User: How does this antibody Fv sit on its target, the bacterial protein YcfA?

Target: MKSISGKQLCKIVEQKGWVLKRITGSHHIYENPELEQILSIPVHRNQDLKVGTLRALMKIARLSEEDLL

Starting design: VH: QVQLVQSGAEVKKPGASVKVSCKGSGYTITYYTLHWVRQAPGQRLEWIGEIDPQFGITRYNQKFKGRVTLTVDISASTAYMELSSLRSEDTAVYYCARDDDKGVPAIWGQGTLVTVSS VL: DVVMTQSPLSLPVTPGEPASISCRSSQSLLDSDGDNYLNWYLQKPGQSPQLLIYGASNRASGVPDRFSGSGSGTDFTLKISRVEAEDVGVYYCMQEYYDTITFGQGTKVEIK

Predicted complex (target, then binder):
């Protein structure tokens, strides 16, 4: 799986109903009212997330690899 | 008041290691990427690497591959840079720098002079 | 690694006069959203670097409006509309688009 940047992941989760609640440092903090969960996405420059980090965030956000396209 | 305070100057011999600390105050260290940058006398700034404390994400300048380790003790609000196998060309002032909310290194420590002499 | 090239490397100025510093990147710093990952820093004598401009053209908090940045892609410019004595030091451009962050050589601004 090819990784994407935190900036790109933020756009994707917004399209999936996650709401940006605050930015704290390099992290963009999202909530999804239907899931009662918090998603902390590291956004650092235009750098791709490490694949392990991306997979962990995708699991929380309920995303598939198809959602990254 | 956001502040980064670094450990004091160090004198080392070639082949030794050095560990520089960077204590943050006035903010929650967990959410802010921290960079390490050095400046040899009369030279440009040189990026060493970065660490995201929450996920333990590190990225290193390939120039330092295998010689540098970045760590964070979140409970102590302190970041560390360890550089091993020191050479005379590692003599420099070492800075820690924290990203702001736009992902840009904006808060800098006071610098730590590391002198490597034979 | 991306090479950042500044011009001039030394810039003697008269207070009250404008100053201009060029920075060229060996690769484009512009992403698909139109953001440029080019920043400017000032290092005053004996001090740590301080952020002046981020994203090519945005002034950092507390930076006087006599400082402005422009450019896109590979060519960027920092301008000081009226140089003051406190503006002396070394100015660096820095890119953070690629994996390894790199800085320009520096431009030493001094009063003549």
């Amino acid at each position: 799986m090819k990784s994407i940047s935190g900036k790109q992941l933020c756009k994707i989760v917004e399209q999936k109903g996650w709401v940006l609640k605050r930015i704290t440092g390099s992290h963009h903090i999202y909530e999804n009212p239907e899931l009662e969960q918090i998603l902390s996405i590291p956004v650092h420059r235009n750098q791709d997330l490490k694949v392990g980090t991306l997979r962990a965030l995708m699991k929380i956000a309920r995303l598939s690899e198809e959602d990254l396209l | 008041q956001v502040q980064l305070v670094q450990s004091g100057a160090e004198v080392k011999k070639p082949g030794a290691s050095v560990k520089v600390s960077c204590k943050g105050s006035g903010y929650t260290i967990t959410y802010y990427t921290l960079h390490w940058v050095r400046q040899a006398p009369g030279q440009r700034l040189e990026w060493i690497g970065e660490i995201d404390p929450q996920f333990g994400i590190t990225r290193y300048n390939q120039k330092f591959k295998g010689r540098v380790t970045l760590t964070v003790d979140i409970s102590a609000s302190t970041a560390y840079m360890e550089l091993s196998s020191l050479r005379s060309e590692d003599t420099a002032v070492y800075y820690c720098a924290r990203d702001d909310d736009k992902g840009v290194p904006a808060i800098w420590g006071q610098g730590t002079l590391v002198t490597v002499s034979s | 690694d991306v090479v950042m090239t500044q011009s001039p490397l030394s810039l003697p100025v008269t207070p009250g006069e404008p100053a201009s510093i060029s920075c060229r990147s060996s690769q484009s710093l512009l992403d698909s959203d139109g953001d440029n990952y080019l920043n400017w820093y000032l290092q005053k004598p004996g001090q740590s670097p301080q952020l002046l401009i981020y994203g090519a053209s945005n002034r950092a908090s507390g930076v006087p409006d006599r400082f402005s940045g422009s450019g896109s892609g590979t060519d960027f410019t920092l301008k000081i509309s009226r140089v003051e004595a406190e503006d002396v030091g070394v100015y660096y451009c820095m890119q953070e688009y690629y994996d390894t962050i790199t800085f320009g050589q520096g431009t030493k601004v001094e009063i003549k």

Reply: All structures and outcomes here are computed predictions, not measurements. Numbering is sequential along each chain; H: and L: mark the antibody's heavy and light chains, and unprefixed residues belong to YcfA.

The heavy chain covers the strand and loop from Thr24 to His27, with CDR-H2 reaching across to Pro42, Lys50 and Thr53. Both chains meet at Arg45, which forms a salt bridge with H:Glu50 and rests against L:Tyr37 and CDR-L3. Aspartates in CDR-L1 pair with Lys7 and Lys11 on a helix.

User: What happens to affinity when H:Asp101Asn is introduced?

Reply: Predicted affinity holds steady. In CDR-H3, the aspartate hydrogen-bonds to the backbone of Gly25. The similarly sized, neutral asparagine cannot be placed reliably, but the outcome suggests the charge is dispensable. The starting sequence remains the working design, the best so far and the basis for each comparison.

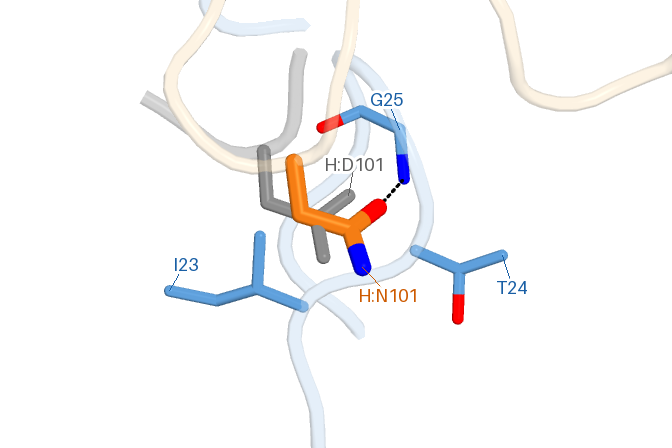
H:Asp101Asn near Ile23, Thr24 and Gly25, with the old side chain gray, the new one orange and target residues blue. The close-ups each come from a single predicted structure, whose polar contacts are dashed; the text follows the consensus of the predictions, so the two can differ.

User: Is the L:Asp33Glu variant an upgrade or a downgrade for binding?

Reply: A predicted downgrade, so it is dropped. This CDR-L1 aspartate forms salt bridges with Lys7 and Lys11. Glutamate keeps the charge but adds length, which may spoil the spacing, though its position is uncertain.

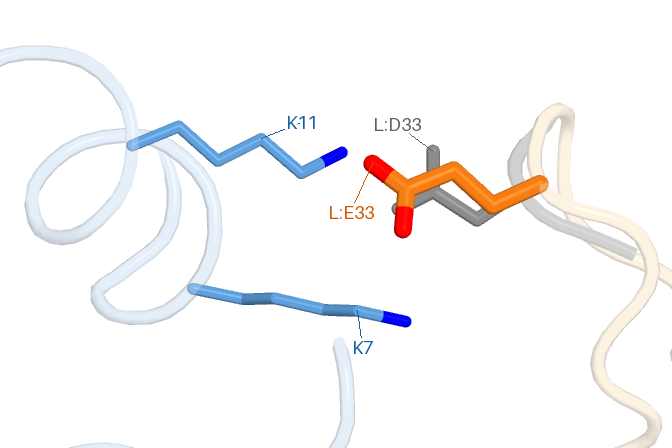
L:Asp33Glu laid onto the earlier design's pose, beside Lys7 and Lys11.

User: Describe how the L:Tyr98Lys variant binds compared with the working design.

Reply: It is predicted to bind more tightly. This CDR-L3 position keeps its backbone hydrogen bonds to Arg45 and Gln47, and lysine adds close contact with Asn46 and Gln47. Its flexible chain may follow that loop better than a rigid ring does. Elsewhere, H:Phe55 reaches Leu57 and H:Arg59 bonds to Gln47, while L:Tyr97 rearranges its hydrogen bonds and L:Asp99 loses its backbone bond to Arg45. The mutation joins the working design.

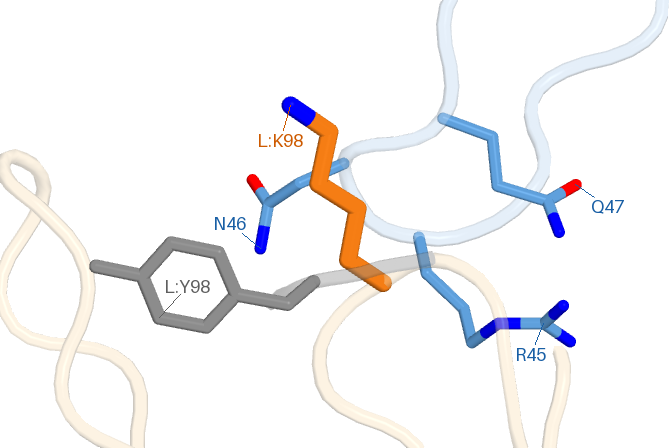
L:Tyr98Lys with Arg45, Asn46 and Gln47.

User: Should I expect H:Tyr32Leu to leave binding intact, or change it?

Reply: Expect a change for the worse. The CDR-H1 tyrosine lies against Thr24 and Gly25, and leucine has no dependable placement. A flat ring may cover the exposed backbone at a glycine better than a branched chain can. Tyrosine stays.

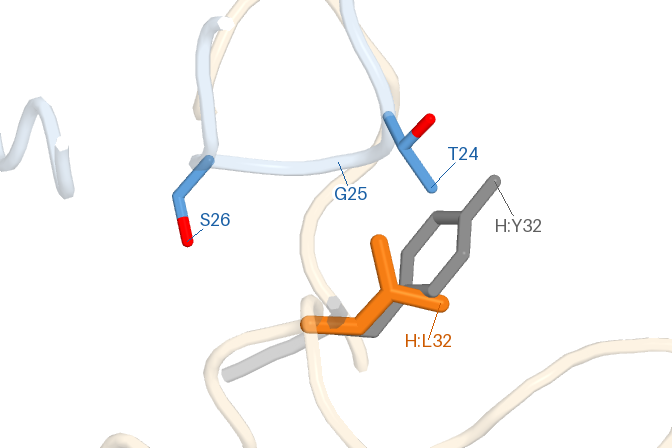
H:Tyr32Leu beside Thr24, Gly25 and Ser26.

User: What happens to affinity with H:Tyr32Arg and H:Asp101Leu together?

Reply: Computed affinity falls. Both original residues touch Gly25, one through packing and the other through a hydrogen bond, and neither replacement can be located with confidence. Losing the ring may matter again, but this variant cannot separate the two effects. Neither mutation is kept.

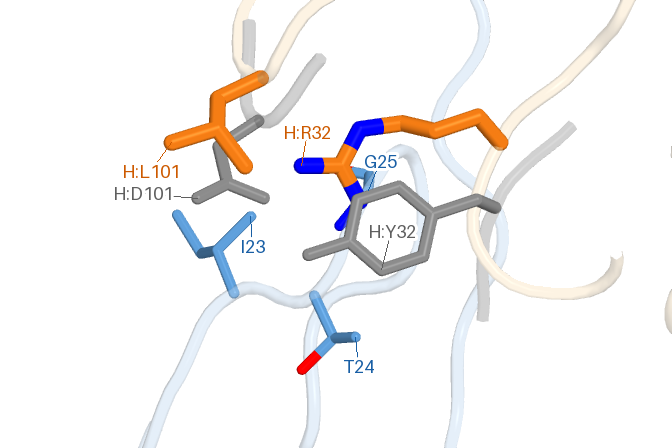
H:Tyr32Arg and H:Asp101Leu near Ile23, Thr24 and Gly25.

User: Is L:Asp99Glu an upgrade or a downgrade?

Reply: Neither; the prediction is a sideways move. This CDR-L3 aspartate now only grazes Arg45 and Gln47. Glutamate also brushes Asp48, but its extra reach finds no firm partner. The working design is unchanged.

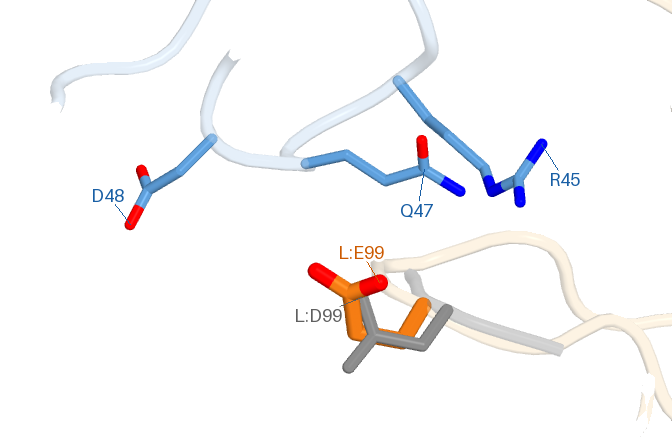
L:Asp99Glu with Arg45, Gln47 and Asp48.

User: How does a variant with H:Tyr31Glu and H:Thr33Leu compare with the working design?

Reply: Its modelled binding is tighter. In CDR-H1, H:Tyr31 touches Thr24, His27 and Ile29, whereas glutamate keeps only Thr24. H:Thr33 hydrogen-bonds to Ser26 and His44; leucine bonds to Ser26 through its backbone and still leans on His44. Meanwhile H:Phe55 trades Leu57 for Ser40, and H:Thr58 loses its backbone bond to Lys50.

A larger nonpolar surface may suit the His44 ring, but neither mutation can be credited alone. Both are carried forward.

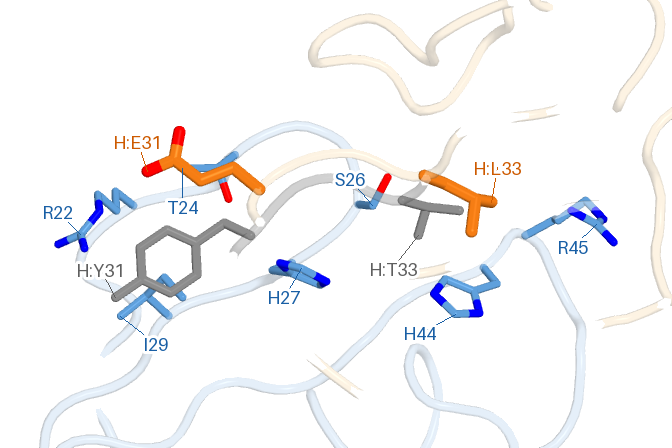
H:Tyr31Glu and H:Thr33Leu among Thr24, Ser26, His27, Ile29 and His44.

User: Would H:Glu50Asp leave binding intact, or change it?

Reply: It is predicted to change it greatly, for the worse. The CDR-H2 glutamate forms a salt bridge with Arg45, while aspartate, one carbon shorter, makes no lasting target contact. Arg45 pairs with L:Glu96 instead, and the hydrogen bonds from L:Lys98 to Arg45 and H:Arg59 to Asp48 disappear. The charge apparently needs enough reach, so glutamate stays.

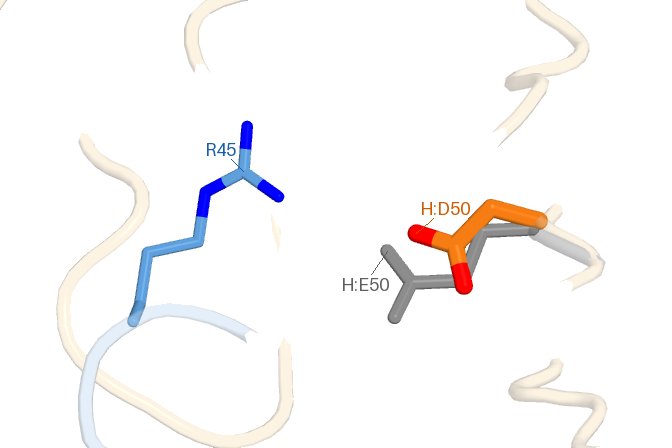
H:Glu50Asp beside Arg45.

User: What does H:Glu31Arg do to affinity?

Reply: Affinity holds steady in the prediction. Arginine rests against Thr24 as glutamate does, and H:Thr58 regains its backbone bond to Lys50. Tolerance of a charge reversal suggests that no particular charge is needed here. The working design keeps glutamate.

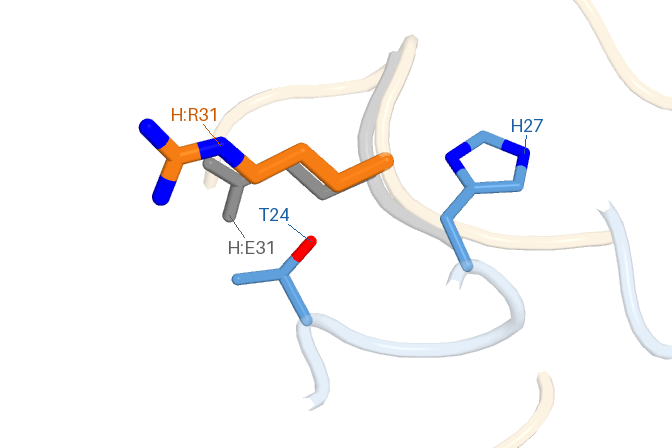
H:Glu31Arg with Thr24 and His27.

User: Is H:Glu31Ser with L:Asp99Asn an upgrade or a downgrade?

Reply: A downgrade in computed binding. Serine exchanges the Thr24 contact for a backbone-to-backbone hydrogen bond with Ser26. Asparagine, much like the aspartate, only skims the loop around Arg45 and Gln47, and H:Thr58 recovers its Lys50 bond. These contacts neither explain the loss nor assign it to one mutation. Both are dropped.

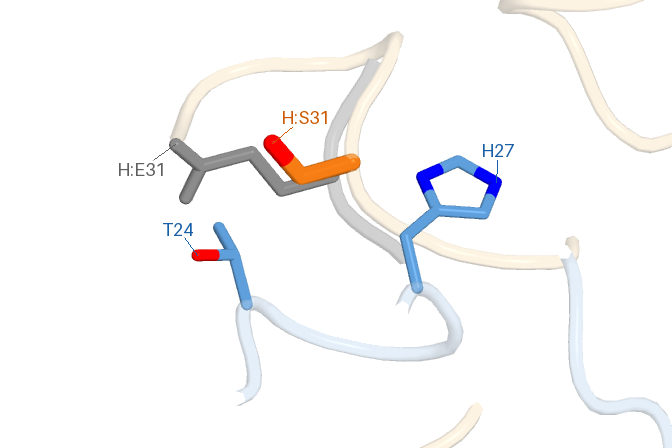
H:Glu31Ser with Thr24 and His27.

User: Describe how the H:Glu31Lys variant binds relative to the working design.

Reply: It is expected to bind about as well, and is not adopted. Lysine gives up the Thr24 contact for a backbone bond with Ser26. Serine makes the same exchange, so that exchange alone probably does not account for the previous loss.

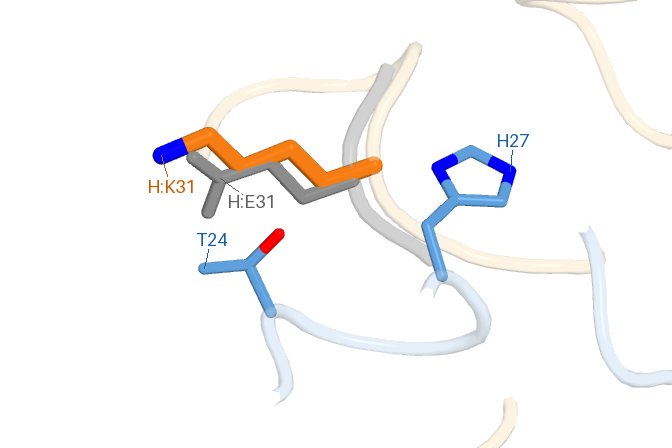
H:Glu31Lys with Thr24 and His27.

User: Should I expect H:Gln54Phe to alter binding?

Reply: Expect it to leave binding intact. The CDR-H2 glutamine lies against His27 and hydrogen-bonds to it and Ser40. Phenylalanine retains only the packing, so contact between the rings may offset the lost bonds. Glutamine stays.

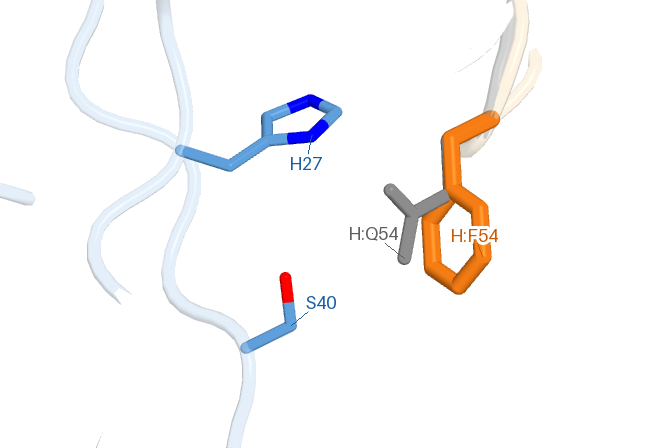
H:Gln54Phe beside His27 and Ser40.

User: What happens to affinity when L:Glu96Ala is introduced?

Reply: Predicted affinity rises. In the working design, this CDR-L3 glutamate touches Arg45 without forming a salt bridge. Alanine preserves the contact and adds a backbone hydrogen bond to Arg45. With H:Glu50 already paired to that arginine, another acid may cost more to strip of water than it returns. Alanine enters the working design.

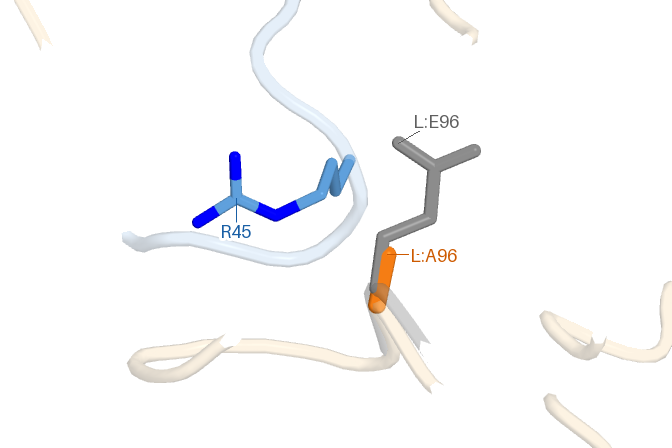
L:Glu96Ala beside Arg45.

User: Is the L:Tyr37Arg variant an upgrade or a downgrade?

Reply: A large predicted downgrade. This CDR-L1 tyrosine hydrogen-bonds to Lys7 and nestles against Arg45 and Asn46, linking the target's helix and loop. Where arginine would settle is unclear, but a positive charge between Lys7 and Arg45 would plausibly be repelled. Tyrosine is retained.

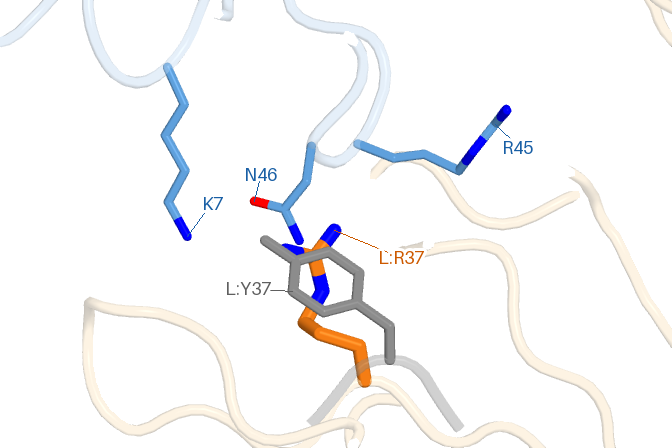
L:Tyr37Arg laid onto the earlier design's pose, with Lys7, Arg45 and Asn46.

User: How does the H:Ile57Asp variant bind compared with the working design?

Reply: More tightly, as modelled. The CDR-H2 isoleucine at this stage touches Pro42 and His44. Aspartate instead lies along Lys50 and hydrogen-bonds to Thr53. H:Phe55 shifts from His27 and Ser40 to Thr53, H:Asp52 loses its packing against His44, and H:Arg59 comes alongside Lys50. The new hydrogen bond may help, and the acid may ease the closeness of those positive charges, although no salt bridge appears. This becomes the working design.

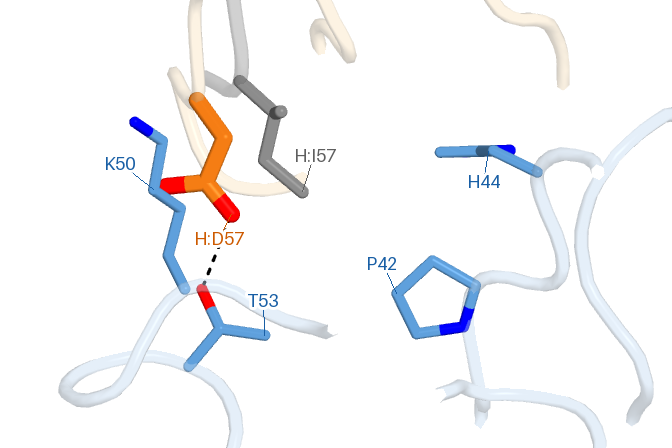
H:Ile57Asp among Pro42, His44, Lys50 and Thr53.

User: Does H:Phe55Tyr leave binding intact, or change it?

Reply: It leaves predicted binding intact. Either ring at this CDR-H2 position covers Pro42 and Thr53. Tyrosine gains a hydrogen bond to the Ser40 backbone but loses contact with Leu57, apparently an even trade. Phenylalanine stays.

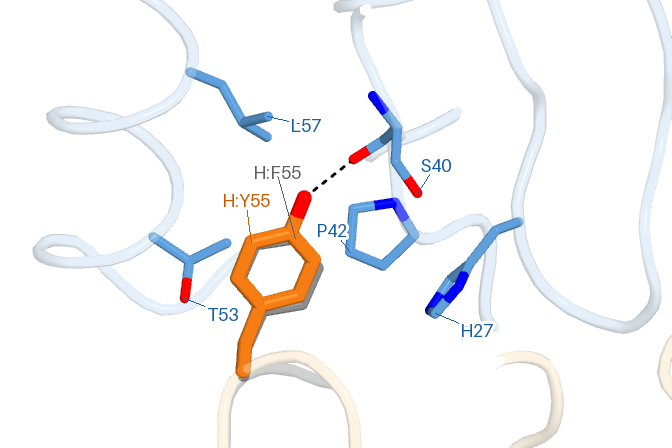
H:Phe55Tyr with His27, Ser40, Pro42, Thr53 and Leu57.

User: What happens to affinity with H:Asp52Tyr?

Reply: Computed affinity falls sharply. The compact CDR-H2 aspartate hydrogen-bonds to His27 and His44. Tyrosine presses against both and Pro42 but bonds only to His27. Its neighbours also lose their hold: H:Leu33 its bond to Ser26, and H:Gln54 its Ser40 bond and His27 packing. The bulky ring probably crowds a closely fitted polar site, and it is not kept.

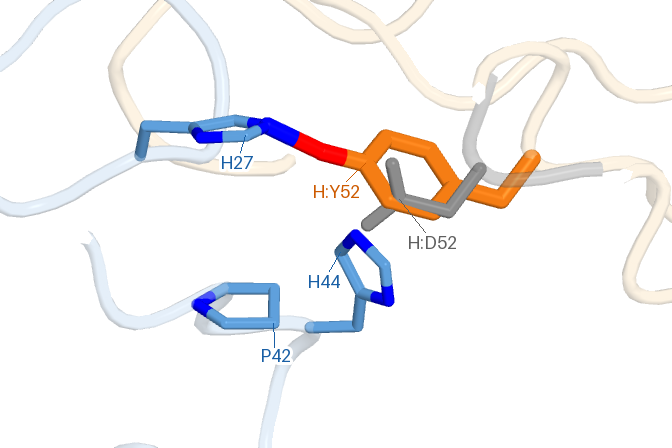
H:Asp52Tyr among His27, Pro42 and His44.

User: Which variant ranks best overall?

Reply: The one carrying H:Tyr31Glu, H:Thr33Leu, H:Ile57Asp, L:Glu96Ala and L:Tyr98Lys. It is predicted to bind far better than the start, with moderate confidence in the modelled interface. In that structure, L:Lys98 also forms a salt bridge with Asp48.

Final design: VH: QVQLVQSGAEVKKPGASVKVSCKGSGYTITEYLLHWVRQAPGQRLEWIGEIDPQFGDTRYNQKFKGRVTLTVDISASTAYMELSSLRSEDTAVYYCARDDDKGVPAIWGQGTLVTVSS VL: DVVMTQSPLSLPVTPGEPASISCRSSQSLLDSDGDNYLNWYLQKPGQSPQLLIYGASNRASGVPDRFSGSGSGTDFTLKISRVEAEDVGVYYCMQAYKDTITFGQGTKVEIK

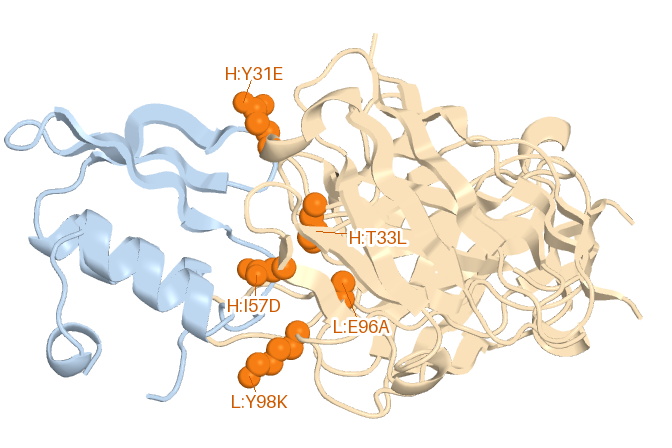
The whole final complex, with YcfA pale blue, the antibody pale orange and side chains that differ from the start as orange spheres.

User: What does YcfA want from a binder?

Reply: Around Arg45, the predictions favor an acid long enough to reach it at H:Glu50, a small neutral residue at L:Ala96, and L:Tyr37 spanning to Lys7. L:Lys98 suits the adjoining loop through Asp48, and the short acid L:Asp33 suits Lys7 and Lys11.

On the heavy-chain side, they favor compact H:Asp52 between His27 and His44, the H:Tyr32 ring over Gly25, an aromatic such as H:Phe55 against Pro42, and polar H:Asp57 by Lys50 and Thr53. H:Leu33 against His44 is supported only as part of a pair with H:Glu31, whose charge can be reversed with little effect. H:Gln54 tolerates phenylalanine, H:Asp101 asparagine and L:Asp99 glutamate.

The predictions argue most strongly against shortening H:Glu50, putting a bulky ring in place of H:Asp52, or replacing L:Tyr37 with a positive residue. At the salt bridges, they favor matching side-chain length as well as charge.